The target is a sterol-binding protein from Actinomycetes.

Target sequence: MATLEECRAALTQLTEDIAEDGAKINFDRSLSARIKDLDVVLKGRFENGAFSEIEEATDPAADIKLTLTSDDLVAMCAGELNAMKAMATGRLKLDASLGDMMKLRQLLK

Starting nanobody, numbered sequentially along the chain: QLQLVESGGGLVQAGGSMRLSCAASRNIRFNPVGWHRQAPGKQRELVAKITPSGTDYADSVKGRFTISRDNTKNTVYLQMNSLKVEDTAVYYCAAENGVTGRAYWGQGTQVTVSS

In silico complex, binder last:
Amino acid sequence: MATLEECRAALTQLTEDIAEDGAKINFDRSLSARIKDLDVVLKGRFENGAFSEIEEATDPAADIKLTLTSDDLVAMCAGELNAMKAMATGRLKLDASLGDMMKLRQLLK
Amino acid sequence: QLQLVESGGGLVQAGGSMRLSCAASRNIRFNPVGWHRQAPGKQRELVAKITPSGTDYADSVKGRFTISRDNTKNTVYLQMNSLKVEDTAVYYCAAENGVTGRAYWGQGTQVTVSS
């Protein structure tokens, strides 16, 4: 079970990894991650290839919504959990529009 | 862009110890990080790797080399003990982007082990 600090740090580093490889995603979207076992929500906003500072929230509403455990979040951010396989097995719940889903697939290895 | 700088290499007598450092330009706490080496005329090989799930080592260095990290300094270390002449190589640090899997390489540091 990862801590909230670990989850925030891992998600922050994920945003830095996205910015580093510069997939120019020309959309403006909010993102939330609901961490089931910690009962917290982390939110950020993706705009012009940059991601805002990650903040705690009470409301999971966002354009792109993730739901997973603390350990699975850290594993995914470290490249140790394949996001597509995790969705297929129910470890990751991803709620996004079809168009946004296709764009997200282009980012994932 | 993520930059990695290796340091700590040099000349050491067989049986000696040496610690290599890999300083990153940003936080790499959750990125997979590996030490690789390339001896003259040989292919580059993975020596040690650290991830959030643990560490892994090439058989040729198990028990002698230890990879570790200091997240407050964005630095990954390779402690090399009981050095052998065959450990002579250029040692490279590599970090993997967690999203794309792309590897970012340092310029390398020479380690020379004399008999």
């Amino acid at each position: 079970m990862a801590t909230l600090e670990e989850c925030r740090a891992a998600l922050t580093q994920l945003t830095e990894d996205i910015a580093e490889d510069g997939a120019k995603i020309n959309f403006d979207r909010s993102l939330s991650a609901r961490i089931k076992d910690l009962d917290v929500v982390l939110k950020g906003r993706f705009e012009n290839g940059a991601f805002s500072e990650i903040e705690e929230a009470t409301d999971p509403a966002a354009d792109i919504k993730l739901t997973l455990t603390s350990d699975d979040l850290v594993a995914m951010c470290a490249g140790e959990l394949n996001a597509m396989k995790a969705m297929a097995t129910g470890r990751l719940k991803l709620d996004a529009s079809l168009g946004d889903m296709m764009k997200l697939r282009q980012l994932l290895k | 862009q993520l930059q990695l700088v290796e340091s700590g290499g040099g000349l050491v007598q067989a049986g000696g110890s040496m610690r290599l450092s890999c300083a990153a330009s940003r936080n790499i706490r959750f990125n997979p990080v590996g030490w690789h080496r390339q001896a003259p005329g040989k292919q580059r090989e993975l020596v040690a790797k650290i991830t959030p799930s643990g560490t892994d080592y090439a058989d040729s260095v198990k028990g002698r080399f230890t990879i570790s990290r200091d997240n407050t300094k964005n630095t990954v270390y390779l402690q090399m003990n009981s050095l052998k002449v065959e450990d002579t190589a250029v040692y490279y640090c590599a970090a993997e982007n967690g999203v794309t899997g792309r590897a970012y390489w340092g310029q390398g540091t020479q380690v020379t082990v004399s008999s």

All structures and binding outcomes here are computed predictions, not measurements.

The first variant pairs R29Y in CDR1 with R102N in CDR3. Binder R29 forms a salt bridge with target E5 and a backbone hydrogen bond to target Q13, while binder R102 pairs with target D21. For these mutations together, predicted binding worsens. Y29 keeps only the backbone bond, and N102 meets D21 with a neutral hydrogen bond. Removing both positive charges beside an acidic surface may be the cost, though neither mutation is tested alone.

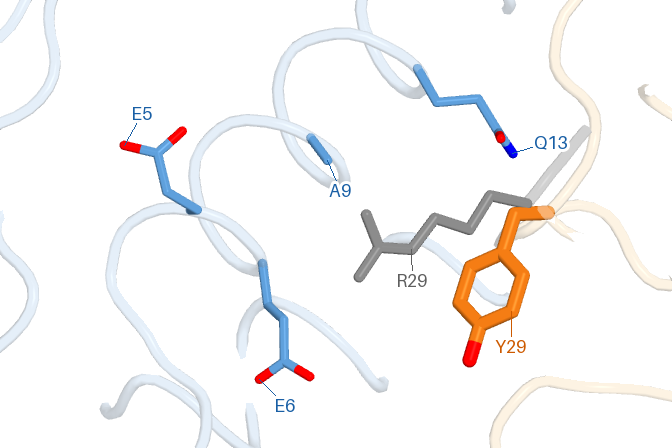
R29Y near target E5, E6, A9 and Q13, with the old side chain in gray, the new one in orange and target residues in blue. Only one of the repeated predictions is pictured each time, with dashes for its possible hydrogen bonds; some don't hold up in repeat predictions, and the text doesn't count them.

Next, again on the starting design, comes N31D in CDR1, where the asparagine hydrogen-bonds to target Q13 and D17. My read is a large loss in predicted affinity. The binder has no reliably modelled placement, so there are no new contacts to inspect. Aspartate is nearly the same shape as asparagine, but it replaces a hydrogen-bond donor with a negative charge, which D17 likely repels.

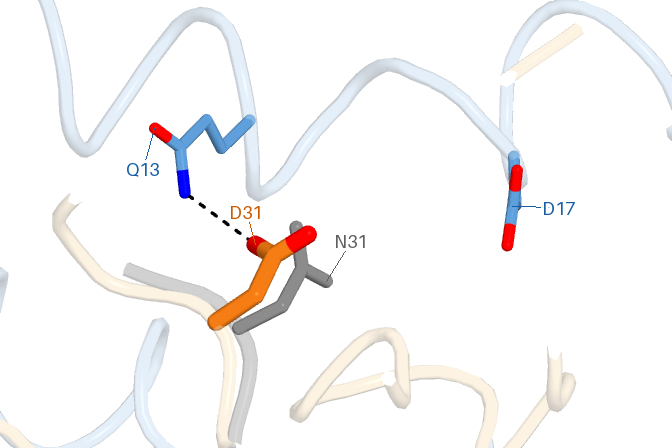
N31D with target Q13 and D17.

R102K exchanges the CDR3 arginine that pairs with target D21 for another cation. This variant is expected to bind about as well as the starting design, which stays in place. K102 finds no lasting partner, and binder Q1 leaves target E20. The salt bridge to D21 therefore seems to contribute little on its own.

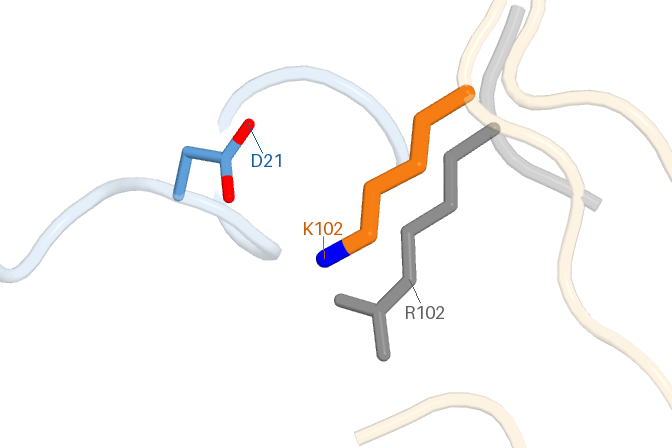
R102K with target D21.

N97S shortens a CDR3 residue that lies against target D17 and D21, hydrogen-bonding to D21 and to the backbone of D17. Modelled binding improves, making this the best design so far. S97 touches and hydrogen-bonds to D17, and its neighbors change partners. Binder E96 gains a salt bridge with target K109, binder G98 trades its bond to D17 for one to the backbone of target C77, and binder Y104 bonds to target E20. The smaller side chain may let the loop settle better, even though binder V99 loses target I18 and L107.

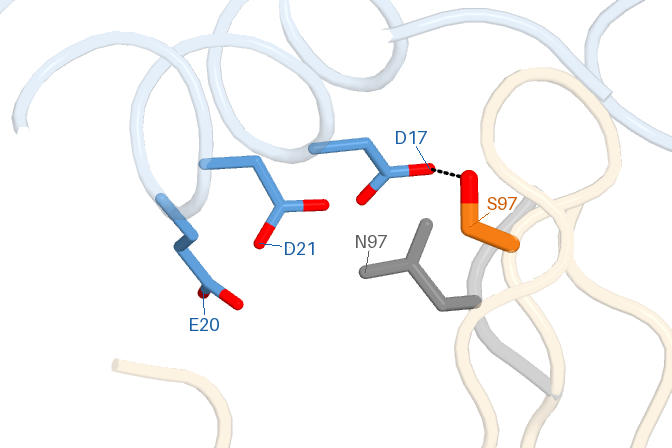
N97S with target D17, E20 and D21.

On that background, N31S in CDR1 comes with P52Y in CDR2. Binder N31 now simply rests against target Q13, and binder P52 against target A78. I read this pair as a gain in predicted affinity, and both mutations are carried forward. S31 hydrogen-bonds to Q13, while Y52 covers target V74 and A78 and bonds to target E6. Tyrosine plausibly suits a nonpolar patch with an acidic rim, offering a ring for one and a hydroxyl for the other, but the serine may share the credit.

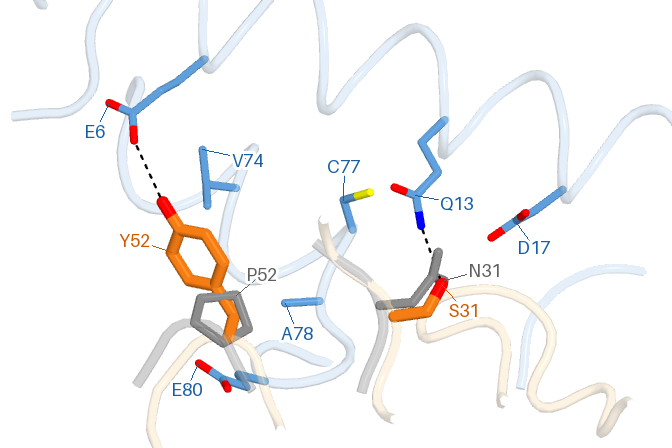
P52Y and N31S with target E6, Q13, D17, V74, C77, A78 and E80.

The next variant combines R29P in CDR1 with Y104H in CDR3. Binder R29 still engages target E5 and Q13, and binder Y104 hydrogen-bonds to target E20. The variant is predicted to bind more avidly than the best design so far, and takes its place. H104 preserves the bond to E20. P29 only grazes Q13, but neighboring binder I28 now leans on that residue. Proline restricts the backbone and may hold CDR1 in a useful shape, although its effect cannot be separated from the histidine's.

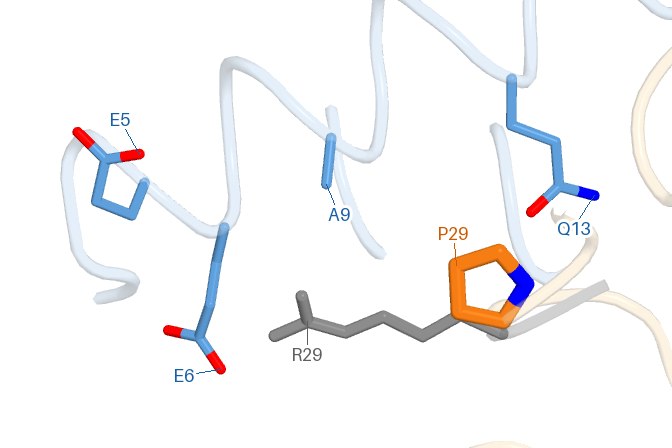
R29P with target E5, E6, A9 and Q13.

P29T replaces that lightly touching proline, and V99L enlarges a CDR3 valine that sits against target L14 and D17 and bonds backbone to backbone with target K109. The predicted consequence is weaker binding, so neither is kept. T29 makes a backbone bond to target Q13. L99 retains L14 and K109 but exchanges D17 for target L108, and binder S97 loses its bond to D17. A looser CDR1 or a leucine that nudges CDR3 aside could each be responsible.

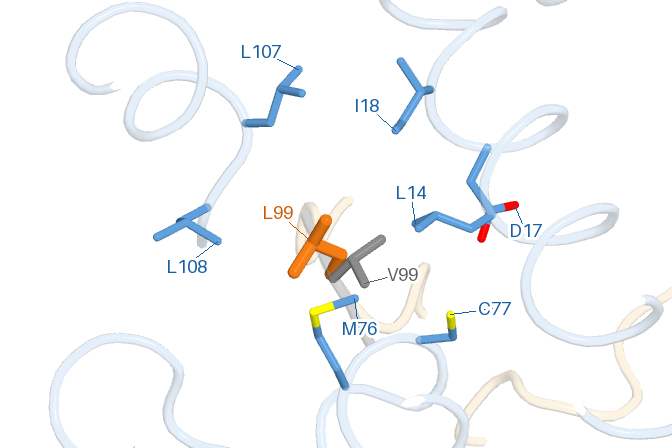
V99L with target L14, D17, I18, M76, C77, L107 and L108.

R26H in CDR1 is tried with T100Y in CDR3. Binder R26 forms salt bridges with target E16, D17 and E20, and binder T100 touches target I18. My read is that modelled affinity falls sharply. H26 only brushes E16 and E20, Y100 lies against target L108 instead of I18, and binder L2 loses its backbone bond to E20. Histidine is shorter than arginine and mostly neutral, so it likely leaves the acidic cluster without a countercharge. The bulky tyrosine may add to the loss.

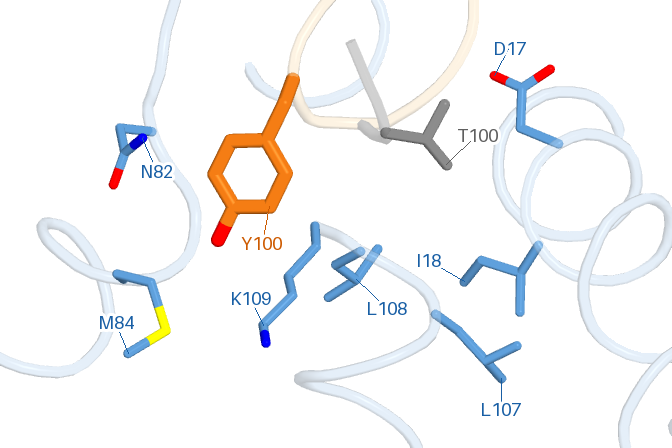
T100Y with target D17, I18, N82, M84, L107, L108 and K109.

F30R changes the CDR1 ring that nestles among target A9, A10, Q13, V74, C77 and A78. The variant is predicted to bind far less avidly than the best design so far. R30 keeps the backbone bond to Q13, but its side chain contacts only C77 and A78. This largely nonpolar surface between helices appears to need a broad hydrophobic group, and offers little to compensate for burying a charge.

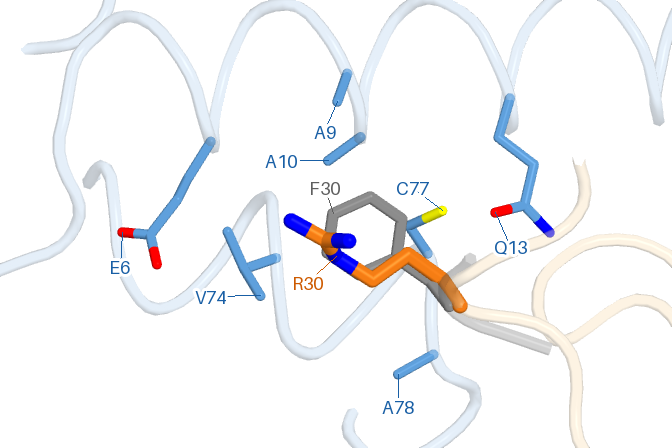
F30R with target E6, A9, A10, Q13, V74, C77 and A78.

P32M and R102W alter a CDR1 proline at the edge of target A78 and the CDR3 arginine paired with target D21. Here, computed binding worsens. M32 makes no persistent contact. W102 lies across target D17 and E20 and bonds to the D17 backbone, while binder V99 loses its contact with D17. Since lysine gives up the D21 salt bridge without evident cost, crowding by tryptophan or the loss of proline's rigidity seems the likelier explanation.

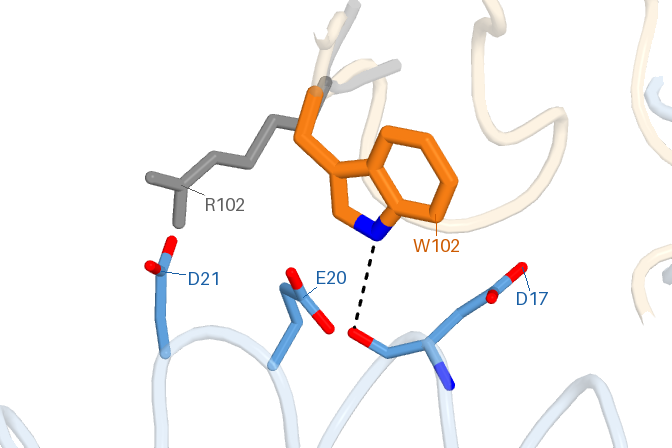
R102W with target D17, E20 and D21.

F30M and V99R change the binder ring lodged between the target's helices and the binder valine beside target L14 and D17. I read this as a large drop in predicted affinity. M30 retains most of the ring's partners but loses target A9. R99 gains a salt bridge with target D21 and a bond to the backbone of target L107, yet the backbone pairing with target K109 disappears, as does the bond from binder S97 to D17. Flexible side chains may reach many neighbors while fitting less snugly, and either mutation could dominate.

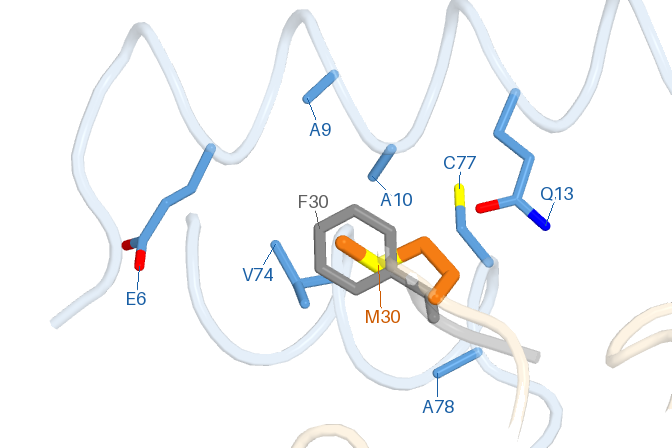
F30M with target E6, A9, A10, Q13, V74, C77 and A78.

F30S and Y52G remove the binder rings that share target V74 and A78, along with the hydroxyl bonded to target E6. This variant is expected to bind much more weakly than the best design so far. S30 retains only target C77, A78 and the backbone bond to target Q13, and G52 offers just a backbone bond to target E80. Much of the nonpolar patch is presumably left uncovered.

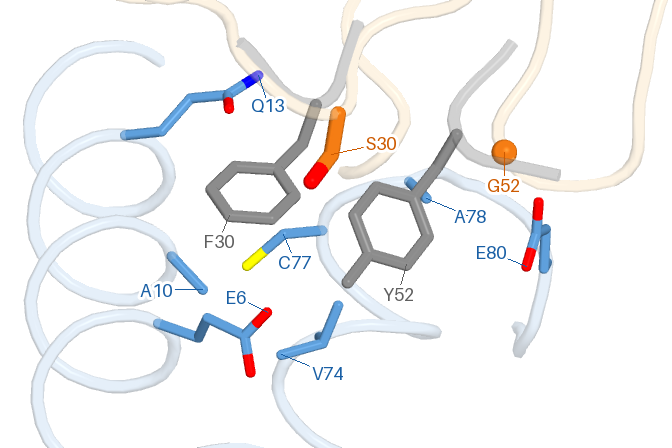
F30S and Y52G with target E6, A10, Q13, V74, C77, A78 and E80.

G98R and G101W add side chains to CDR3, where G98 hydrogen-bonds through its backbone to target K109 and G101 scarcely reaches it. Predicted binding worsens greatly. R98 contacts target D17 and A78, W101 meets target G79, and binder S97 switches from D17 to target D21. The glycines may permit a compact turn that such large residues distort.

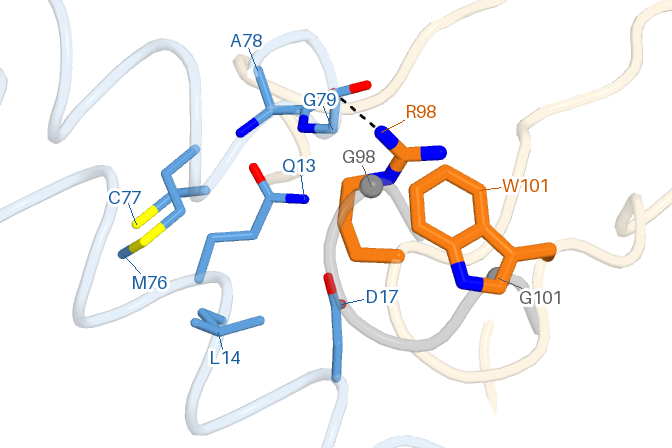
G98R and G101W with target Q13, L14, D17, M76, C77, A78 and G79.

R26L replaces the binder arginine facing target E16, D17 and E20, while Y52F removes the binder hydroxyl bonded to target E6. My read is a loss in computed affinity. L26 touches only E16, and binder L2 again loses its bond to E20. F52 still covers target V74 and A78 and adds target E80. With the ring contacts preserved, the missing salt bridges and hydrogen bonds are the likely cause, in unknown proportions.

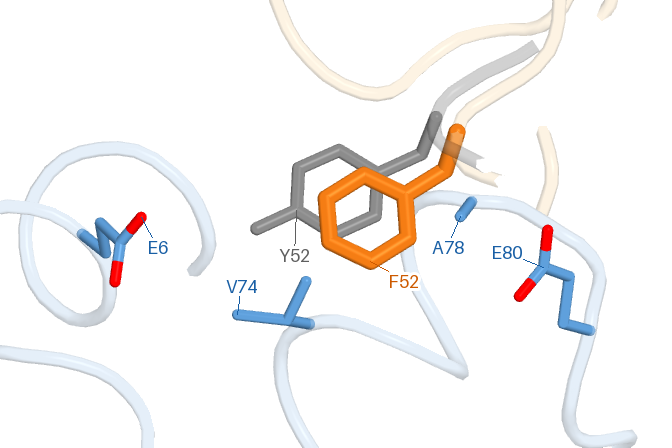
Y52F with target E6, V74, A78 and E80.

S31G in CDR1 and S53I in CDR2 replace serines that hydrogen-bond to target Q13 and E80, respectively. The variant is predicted to bind about as well as the best design so far, and is not adopted. G31 skims target Q13, C77 and A78, and I53 rests against E80. The serines' hydrogen bonds may be worth little more than the bonds to water they replace, or the mutations may offset each other.

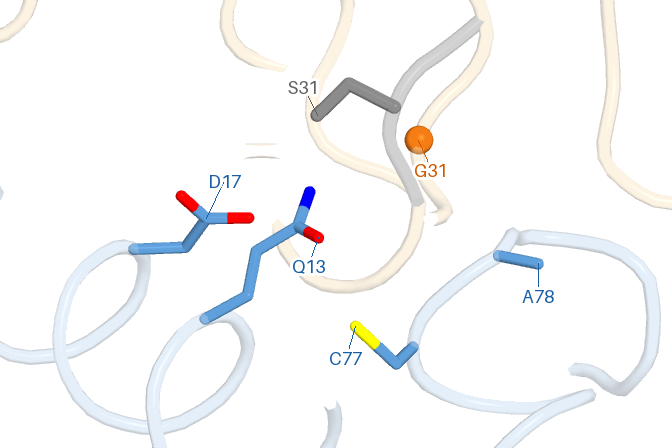
S31G with target Q13, D17, C77 and A78.

P29Y and G101N change binder residues that lie only marginally against target Q13 and K109, respectively. Modelled binding weakens. Y29 makes a backbone bond to Q13, N101 contacts K109, and binder R102 gains a salt bridge with target E20, while binder I28 leaves Q13. The contacts do not readily explain the result; the backbone preferences of proline and glycine may matter more.

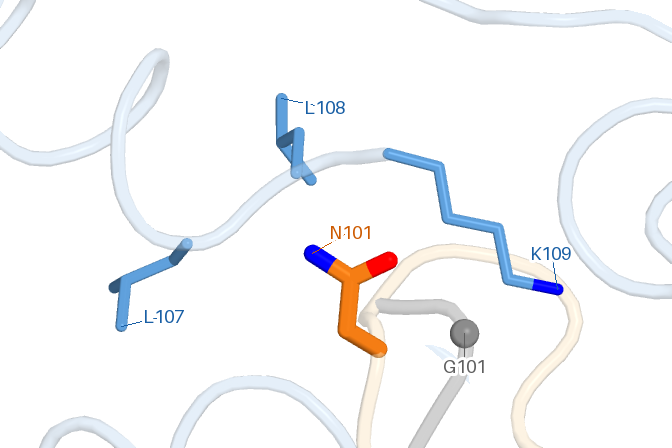
G101N with target L107, L108 and K109.

The best design overall carries R29P, N31S, P52Y, N97S and Y104H. It is predicted to bind far better than the starting nanobody, with a confidently modelled interface.

Final sequence: QLQLVESGGGLVQAGGSMRLSCAASRNIPFSPVGWHRQAPGKQRELVAKITYSGTDYADSVKGRFTISRDNTKNTVYLQMNSLKVEDTAVYYCAAESGVTGRAHWGQGTQVTVSS

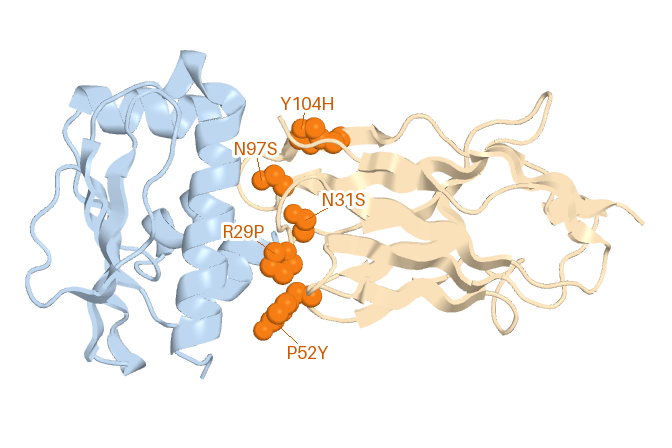
The final complex, with the target in pale blue, the binder in pale orange and side chains that differ from the start as orange spheres.

The predictions favor a binder that covers the target's nonpolar patch with aromatic rings and meets the surrounding acids with cations and hydrogen-bond donors. Binder F30 is the clearest anchor, spanning target A9, A10, V74, C77 and A78. Paired mutations also support binder Y52 over target V74 and A78 with its hydroxyl at target E6, and binder R26 against target E16, D17 and E20.

In CDR3, the predictions favor small residues: serine at 97 beside target D17 and, on paired evidence, valine at 99 against target L14, threonine at 100, and glycines at 98 and 101. Proline at binder position 29 and histidine at 104 are favored together. Binder position 31 does well when small and neutral, position 53 seems tolerant, and position 102 accepts lysine as well as arginine. The predictions argue against an acid at binder position 31, replacing F30 or R26, and adding bulk to CDR3, even when it creates new contacts.